# Side-chain substitutions in a minibinder against a Pvc16 domain protein

The target is a Pvc16 N-terminal domain-containing protein from Xanthomonadaceae.

Target sequence: MSSDQLIAVATDALRGLMQAAVPPATAVVVGPPSPEGEELSGLSVHLYRIAVLPLVRAVPVLGNDGRRKRPELGLQLDYLISGLGGEALEELGLLGAALQALTDSPVRERQRLPELLSQPDRLSTVSPGTLTIQWRVLDMPADQMSGIWLASRMRQRGGVFCRAEAVWQAVRE

Starting minibinder sequence: SRDEQIVEGFARTLRAALRAKRRGNFKRYAFIMKQAFSDNMRRLFRSLSPENRLKVLRGYYEVYNS

Modelled complex:
Amino acid sequence: MSSDQLIAVATDALRGLMQAAVPPATAVVVGPPSPEGEELSGLSVHLYRIAVLPLVRAVPVLGNDGRRKRPELGLQLDYLISGLGGEALEELGLLGAALQALTDSPVRERQRLPELLSQPDRLSTVSPGTLTIQWRVLDMPADQMSGIWLASRMRQRGGVFCRAEAVWQAVRE
Amino acid sequence: SRDEQIVEGFARTLRAALRAKRRGNFKRYAFIMKQAFSDNMRRLFRSLSPENRLKVLRGYYEVYNS
């Protein structure tokens, strides 16, 4: 059972979704917002929270004799998508494109992930099985937003908060 | 056109790098140049016509020689 690359794959997939949504040659950077990126037109994709999802698993009662629970992992990954600090209306346009992409393409299955990845080989290291990533925009309370921006050591500004729910389930052995 | 959008995107990125270099902000310069050589930018460069590749290359040389 090897799912140790799942967080990186999901993050790279979100980066790719954002990259496809913005004009060509616009920067999409994985990492916390940083002062070094100011004046560059682009978006940052910052993972700020990782949680394991409680999954409903097959129970032995439903199975034939000898049925075993398949390995599985569900992740909740929370991201802040924000501008790098470029021209204000241009950045709002980039955030609008991000919102549009998240609402237009809220689900991606394993076979459609490689086209989003900068490193598709990373997906190959995830053991065979089903993998589905769902994205949705979060409605963040103001106090939670402030805390996340403070931890990034940047002044609070406009951003899109989104959640990826990545569910992987191994093939039956 | 898509080529023109790509060339303009390279130009904006390289202009930002040039400004950072001229101001002596070398952390910022390094950050921007990392993006200018990203996998996405390399892929976009390879998609350009030969004429448009030359336009982009002149931008890189200007930054390098500044």
């Amino acid at each position: 059972m090897s799912s140790d690359q799942l967080i990186a794959v999901a993050t790279d997939a979100l980066r790719g979704l954002m990259q496809a949504a913005v004009p060509p040659a616009t920067a999409v950077v994985v990492g916390p917002p940083s002062p070094e990126g100011e004046e560059l037109s682009g978006l940052s994709v910052h993972l700020y929270r990782i949680a394991v999802l409680p999954l409903v698993r097959a129970v032995p009662v439903l199975g034939n004799d000898g049925r075993r629970k398949r390995p599985e992992l569900g992740l909740q990954l929370d991201y802040l998508i924000s501008g790098l600090g470029g021209e204000a209306l241009e950045e709002l346009g980039l955030l609008g494109a991000a919102l549009q992409a998240l609402t237009d393409s809220p689900v991606r299955e394993r076979q459609r992930l490689p086209e989003l990845l900068s490193q598709p080989d990373r997906l190959s290291t995830v053991s065979p099985g089903t993998l589905t990533i769902q994205w949705r925009v979060l409605d963040m309370p103001a106090d939670q937003m402030s805390g996340i921006w403070l931890a990034s050591r940047m002044r609070q500004r406009g951003g899109v908060f989104c959640r990826a729910e990545a569910v992987w389930q191994a093939v039956r052995e | 056109s898509r080529d023109e959008q790509i060339v303009e995107g390279f130009a904006r990125t390289l202009r930002a790098a040039l400004r950072a270099k001229r101001r002596g902000n070398f952390k910022r310069y390094a950050f921007i140049m990392k993006q200018a050589f990203s996998d996405n930018m390399r892929r976009l460069f390879r998609s350009l016509s030969p004429e448009n590749r030359l336009k982009v290359l002149r931008g890189y040389y200007e930054v390098y020689n500044s």

All structures and outcomes here are computed predictions about the interface, not measurements.

(1) The first mutant combines R28K, F31V, Q35S and D39Q. On binder helix 2, Arg28 forms a salt bridge with target Glu39 and a hydrogen bond to the Pro35 backbone. Binder Phe31 lies against target Val29, Glu36, Gly37 and Leu40, and Gln35 against target Ala27, Val29 and Leu40, while Asp39 on binder helix 3 grazes target Ser118. The predicted effect on binding is strongly unfavorable. No reliable bound arrangement emerges. Shortening residues 31 and 35 may remove important packing, but the four substitutions cannot be separated. The starting sequence remains the working design.

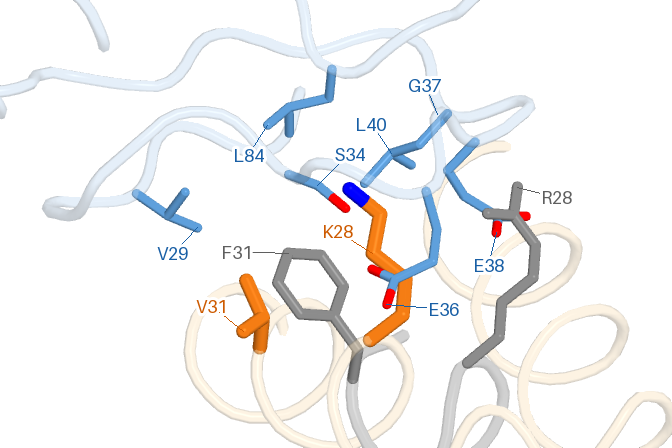
R28K and F31V, with old side chains in gray, new ones in orange, and target residues including Val29, Glu36 and Leu40 in blue. Throughout, dashed lines are the polar contacts of just the one model drawn; the discussion ignores those that don't recur across predictions.

(2) M41D replaces a methionine on binder helix 3 that rests against target Ala25. This mutant is expected to bind far less tightly than the working design. It cannot be placed on the target with confidence. A likely reason is that aspartate brings a charge to a nonpolar contact, where it would have to shed water without gaining a polar partner.

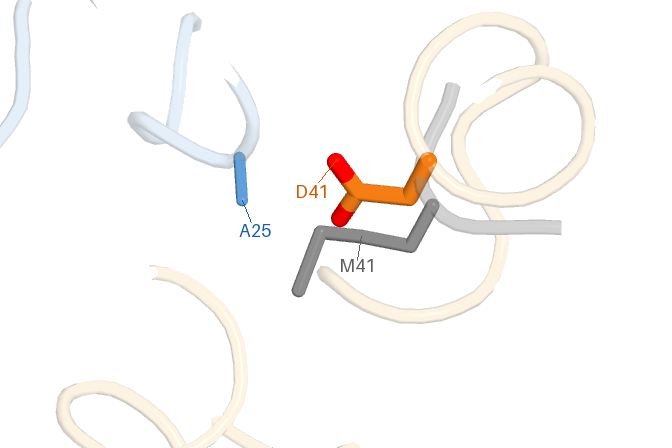
M41D laid onto the earlier design's pose, beside target Ala25.

(3) D39P changes the binder aspartate that lightly brushes target Ser118. The mutant is predicted to bind about as strongly as the working design, which stays unchanged. Proline makes the same marginal contact. It often disrupts helices, but residue 39 sits at the beginning of helix 3, where its ring is probably easier to accommodate.

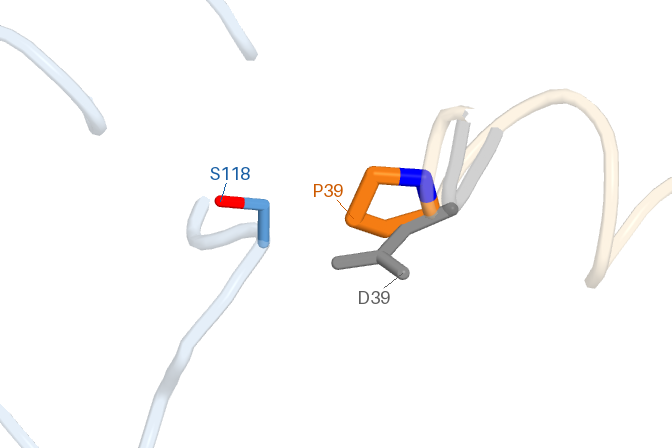
D39P beside target Ser118.

(4) R28W and L44Y replace the binder arginine bonded to target Pro35 and Glu39, and the helix 3 leucine that covers target Pro24 and Ala25. Against the working design, predicted binding is weaker. Trp28 spreads over target Ser34, Gly37, Glu38 and Leu40 and hydrogen-bonds to the Glu38 backbone, while Tyr44 keeps the leucine's partners. Binder Arg23 switches its salt bridge from target Glu39 to Glu38, Ile6 leaves target Pro24, and Phe31 leaves target Glu36. The larger rings may win their contacts at the expense of the surrounding fit.

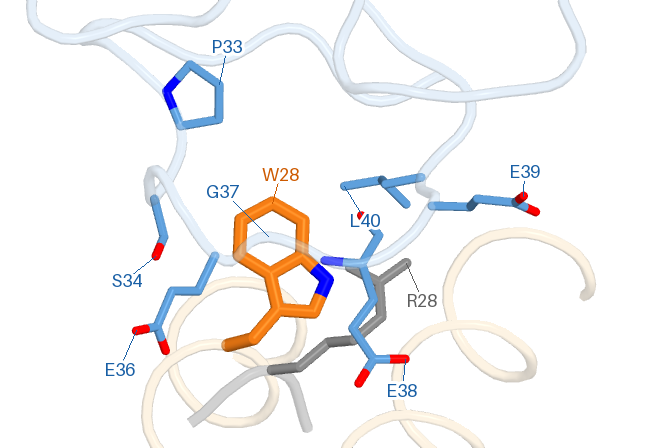
R28W with nearby target residues, including Ser34, Gly37, Glu38 and Leu40.

(5) R28A trims the same binder arginine to a methyl group, removing the atoms that bond to target Pro35 and Glu39. Modelled binding after this substitution improves, and the mutant becomes the working design. Ala28 sits against target Glu36. A small side chain may let helix 2 settle more comfortably against this loop. A salt bridge does not always repay the cost of desolvating and immobilizing a long side chain.

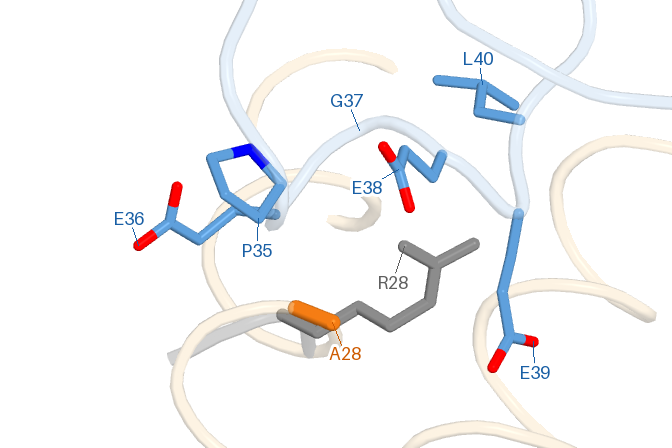
R28A beside the target stretch from Pro35 to Leu40.

(6) A16M enlarges an alanine on binder helix 1 that grazes target Glu39 and Leu40, and L44I reshapes the leucine lying on target Pro24 and Ala25. The computed effect on binding is strongly unfavorable. Met16 only skims target Glu39, and Ile44 only skims target Ala25. New contacts appear elsewhere, but binder Ala28 loses target Glu36 and binder Gln35 loses target Ala27. Isoleucine branches closer to the backbone and may lack leucine's reach, although crowding by the methionine could also contribute.

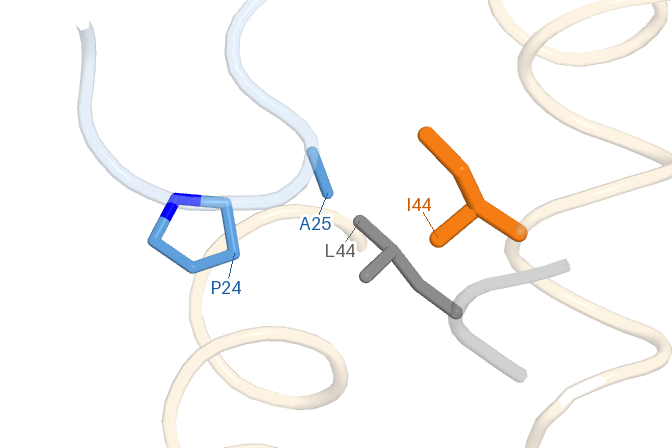
L44I beside target Pro24 and Ala25.

(7) K27R changes a lysine on binder helix 2 that just reaches target Glu36, and N40S shortens a helix 3 asparagine resting against target Gln19. By prediction, this mutant should bind less tightly than the working design. Arg27 gains packing and a salt bridge with target Glu36, whereas Ser40 hardly reaches target Gln19. The diminished contact may outweigh the new charge pair, though neither substitution is tested alone.

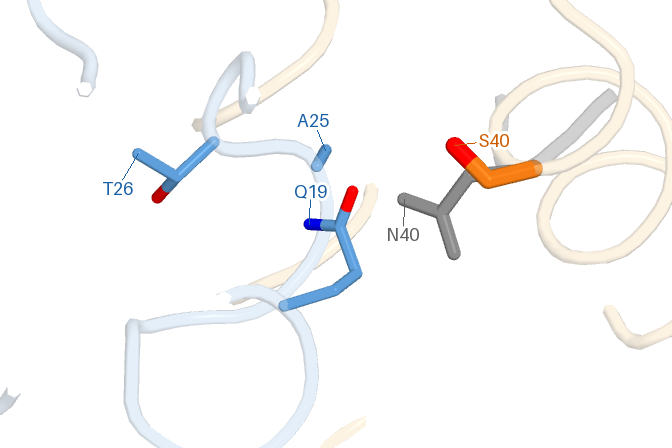
N40S with target Gln19, Ala25 and Thr26.

(8) G9W replaces a glycine on binder helix 1 in faint contact with target Pro24 and Ala25, while N40Q lengthens the asparagine beside target Gln19. The mutant is predicted to bind far less strongly than the working design. Its position on the target is uncertain. Glycine can mark a place where two surfaces leave little room for a side chain, so a clash from tryptophan is plausible, with Gln40 perhaps adding to it.

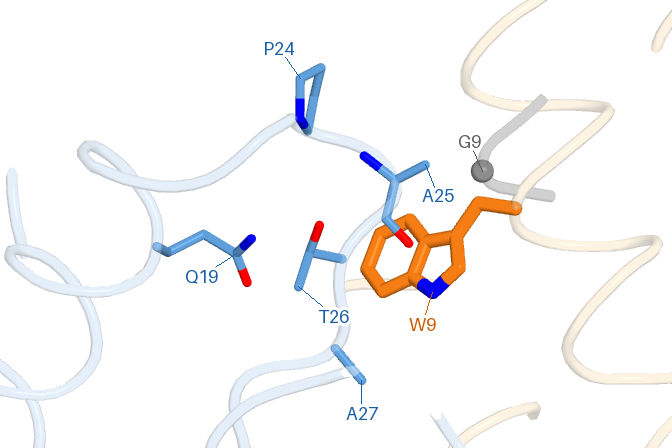
G9W with target Gln19 and the stretch from Pro24 to Ala27.

(9) R2Y, G9I, R23K and M41I come together. On binder helix 1, Arg2 grazes target Pro24, Gly9 grazes target Pro24 and Ala25, and Arg23 forms a salt bridge with target Glu39. Binder Met41 lies on target Ala25. Compared with the working design, computed binding is much weaker. There is no dependable complex to inspect. Branched isoleucines at 9 and 41 may fit poorly around target Ala25, but the other substitutions could share responsibility.

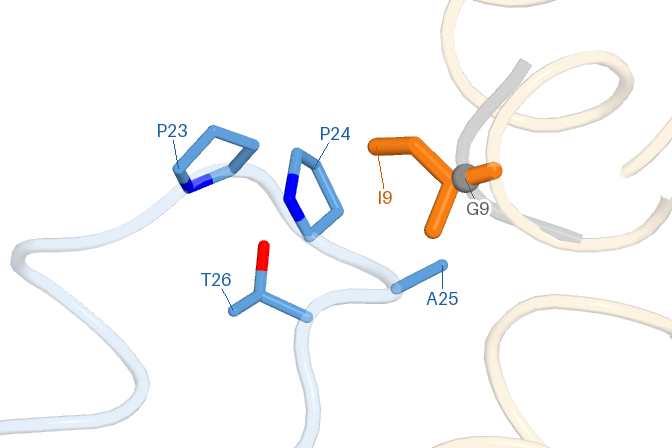
G9I with target Pro23, Pro24, Ala25 and Thr26.

(10) Q5F changes a glutamine on binder helix 1 that leans on target Pro24, and F31N replaces the ring covering target Val29, Glu36 and Gly37. Predicted binding after these substitutions is greatly reduced. Phe5 still meets target Pro24, but Asn31 only brushes target Glu38, and binder Ala28 loses target Glu36. The missing ring is the likelier cause, since a small polar amide offers little of its broad packing surface.

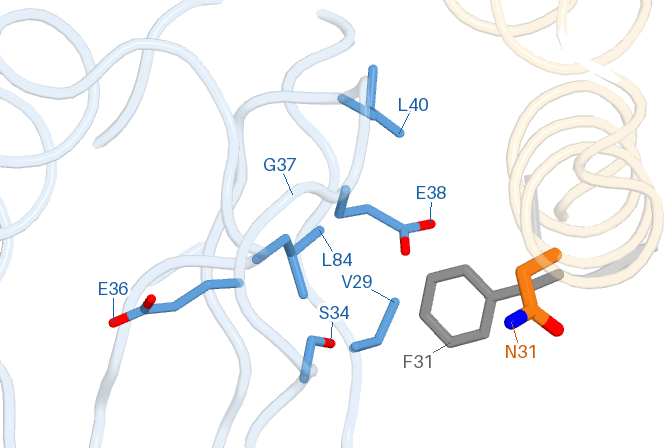
F31N with target residues including Val29, Glu36, Gly37 and Glu38.

(11) F10M and T13I both lie on binder helix 1, where Phe10 skims target Ala25 and Thr13 rests on target Leu40. The predicted effect on binding is favorable, and both enter the working design. Met10 and Ile13 keep the same partners, and binder Asn40 gains a hydrogen bond to target Gln19. Isoleucine plausibly suits a leucine neighbor better than polar threonine does, although flexible Met10 could also help the helices adjust.

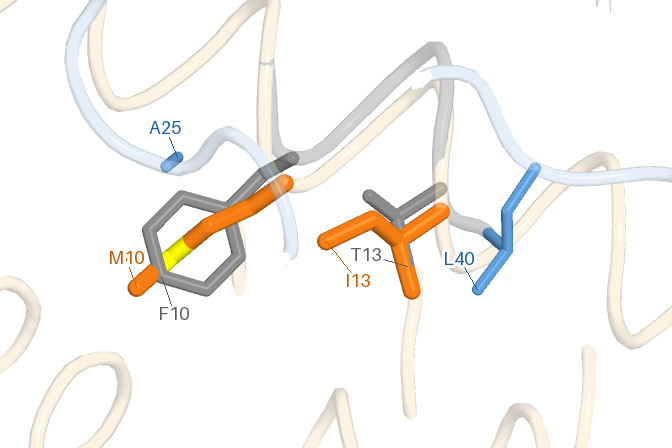
T13I and F10M with target Ala25 and Leu40.

(12) F26M changes a phenylalanine on binder helix 2 that has no lasting contact with the target. The mutant is expected to bind about as well as the working design, and it is not carried forward. Met26 makes no lasting contact either, so this exchange of hydrophobic side chains probably leaves the interface undisturbed.

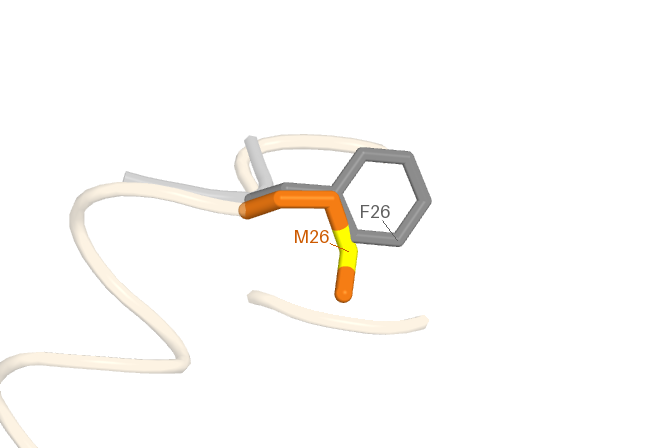
F26M, with no target residue close enough to be drawn.

(13) This mutant carries R2Y, R12K, S38N and Y60F. On binder helix 1, Arg2 grazes target Pro24 and Arg12 forms a salt bridge with target Glu90. Binder Ser38, in a loop, and Tyr60, on helix 4, do not consistently reach the target. The mutant is predicted to bind more strongly, and it becomes the working design. Tyr2 now lies against target Pro24, Lys12 preserves the salt bridge, and Asn38 and Phe60 stay off the interface. Aromatic rings pair well with proline, making Tyr2 an attractive explanation, though its contribution is not isolated.

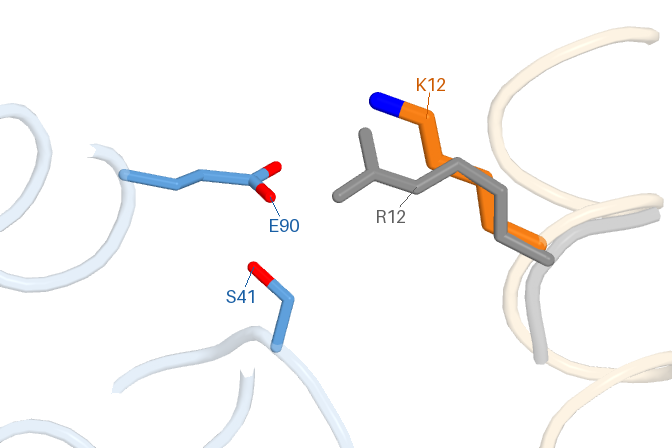
R12K with target Ser41 and Glu90.

(14) R23Y replaces a binder arginine paired with target Glu39, and Q35M replaces the glutamine spanning target Ala27, Val29 and Leu40. Relative to the working design, modelled binding is weaker. Tyr23 finds no stable partner, and binder Arg19 loses its hydrogen bond to the target Glu39 backbone. Met35 keeps target Ala27 and Val29 but gives up Leu40, which binder Phe31 picks up. A looser hold on target Glu39 may explain the decline, as may the altered packing.

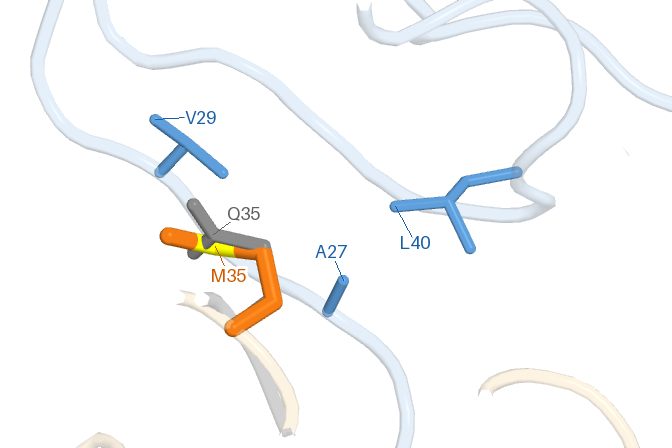
Q35M with target Ala27, Val29 and Leu40.

(15) R19N and F31V shorten two binder side chains. Arg19, on helix 1, holds target Glu39 through a salt bridge and a backbone hydrogen bond, while Phe31 covers target Val29, Glu36 and Gly37. Computed binding after the pair is sharply reduced. Asn19 only grazes target Glu39 and Val31 has no persistent contact, although the backbone of binder Ala20 gains a hydrogen bond to that glutamate. Both replacements appear too short to do their predecessors' jobs, and asparagine also lacks the charge.

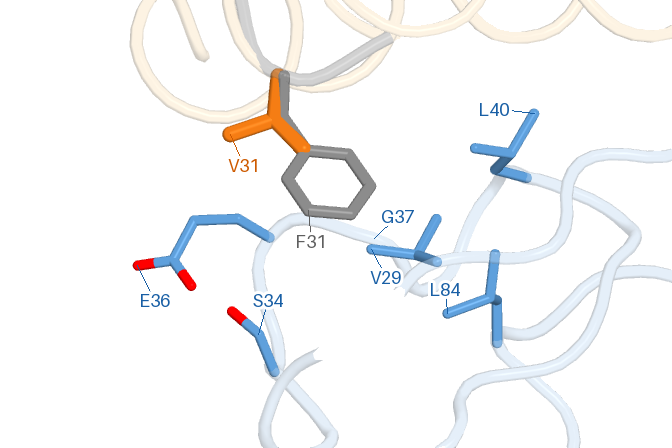
F31V with target residues including Val29, Glu36, Gly37 and Leu40.

(16) I6R replaces an isoleucine on binder helix 1 that sits against target Pro24. Its predicted effect on binding is unfavorable. Arg6 still meets that proline, so the contacts alone do not explain the result. A compact hydrocarbon side chain may suit the nonpolar ring better than a flexible, charged one.

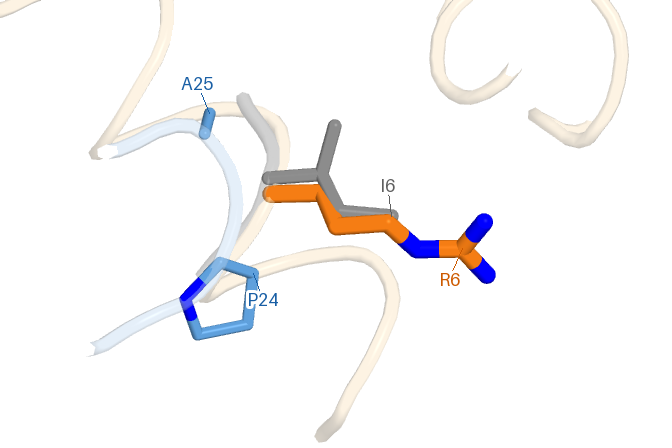
I6R beside target Pro24 and Ala25.

(17) This mutant combines Y2E, R19K, D39E and L44F. In the binder, Tyr2 lies on target Pro24, Arg19 holds target Glu39, Asp39 skims target Ser118 and Gln119, and Leu44 covers target Pro24 and Ala25. The mutant is expected to bind far less tightly than the working design. Neither new glutamate keeps a target contact. Lys19 retains the salt bridge without the backbone hydrogen bond, and Phe44 shifts to target Gln19 and Ala25. Despite some gains elsewhere, binder Ile6, Phe31 and Gln35 lose target Pro24, Val29 and Ala27, respectively. Stripping much of the packing from target Pro24 is a plausible cause.

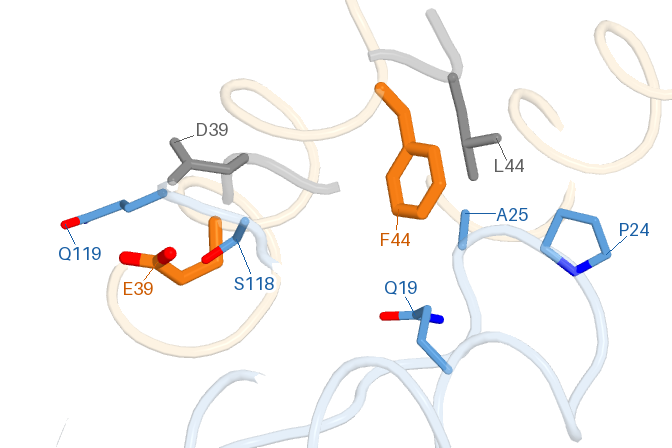
L44F and D39E with target Gln19, Pro24, Ala25, Ser118 and Gln119.

The best design overall is mutant 13, which carries R2Y, F10M, R12K, T13I, R28A, S38N and Y60F. It is predicted to bind far better than the starting design, with a confidently modelled interface.

Final sequence: SYDEQIVEGMAKILRAALRAKRRGNFKAYAFIMKQAFNDNMRRLFRSLSPENRLKVLRGFYEVYNS

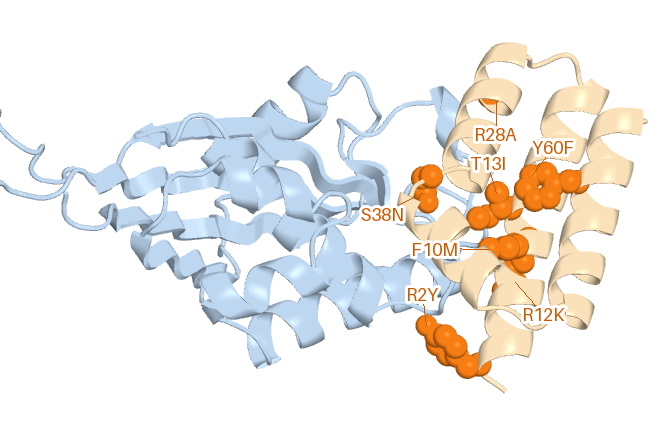
The whole final complex, with the target in pale blue, the binder in pale orange, and side chains that differ from the start as orange spheres.

The predictions favor a binder that surrounds target Pro24 and Ala25 with uncharged, largely hydrophobic side chains: Tyr2, Gln5 and Ile6 from helix 1, and Met41 and Leu44 from helix 3. Nearby, they favor keeping binder Gly9 and leaving Asn40 against target Gln19. Charge is disfavored on this patch, as aspartate at binder position 41 and arginine at 6 each show alone.

Around target Val29 and the stretch from Glu36 to Leu40, the favored binder offers an aromatic ring at 31, glutamine at 35, isoleucines at 13 and 32, and small alanines at 16 and 28. Only Ala28 has its benefit isolated. Positive charges go where they meet target carboxylates, with Arg19 and Arg23 at target Glu39 and Lys12 at target Glu90.

The predictions discourage bulk at binder position 9, smaller side chains at 31, and replacing Leu44, Arg19 or Arg23, though all of that evidence comes from combined substitutions. They favor a close overall fit above any extra salt bridge or large ring that disturbs it.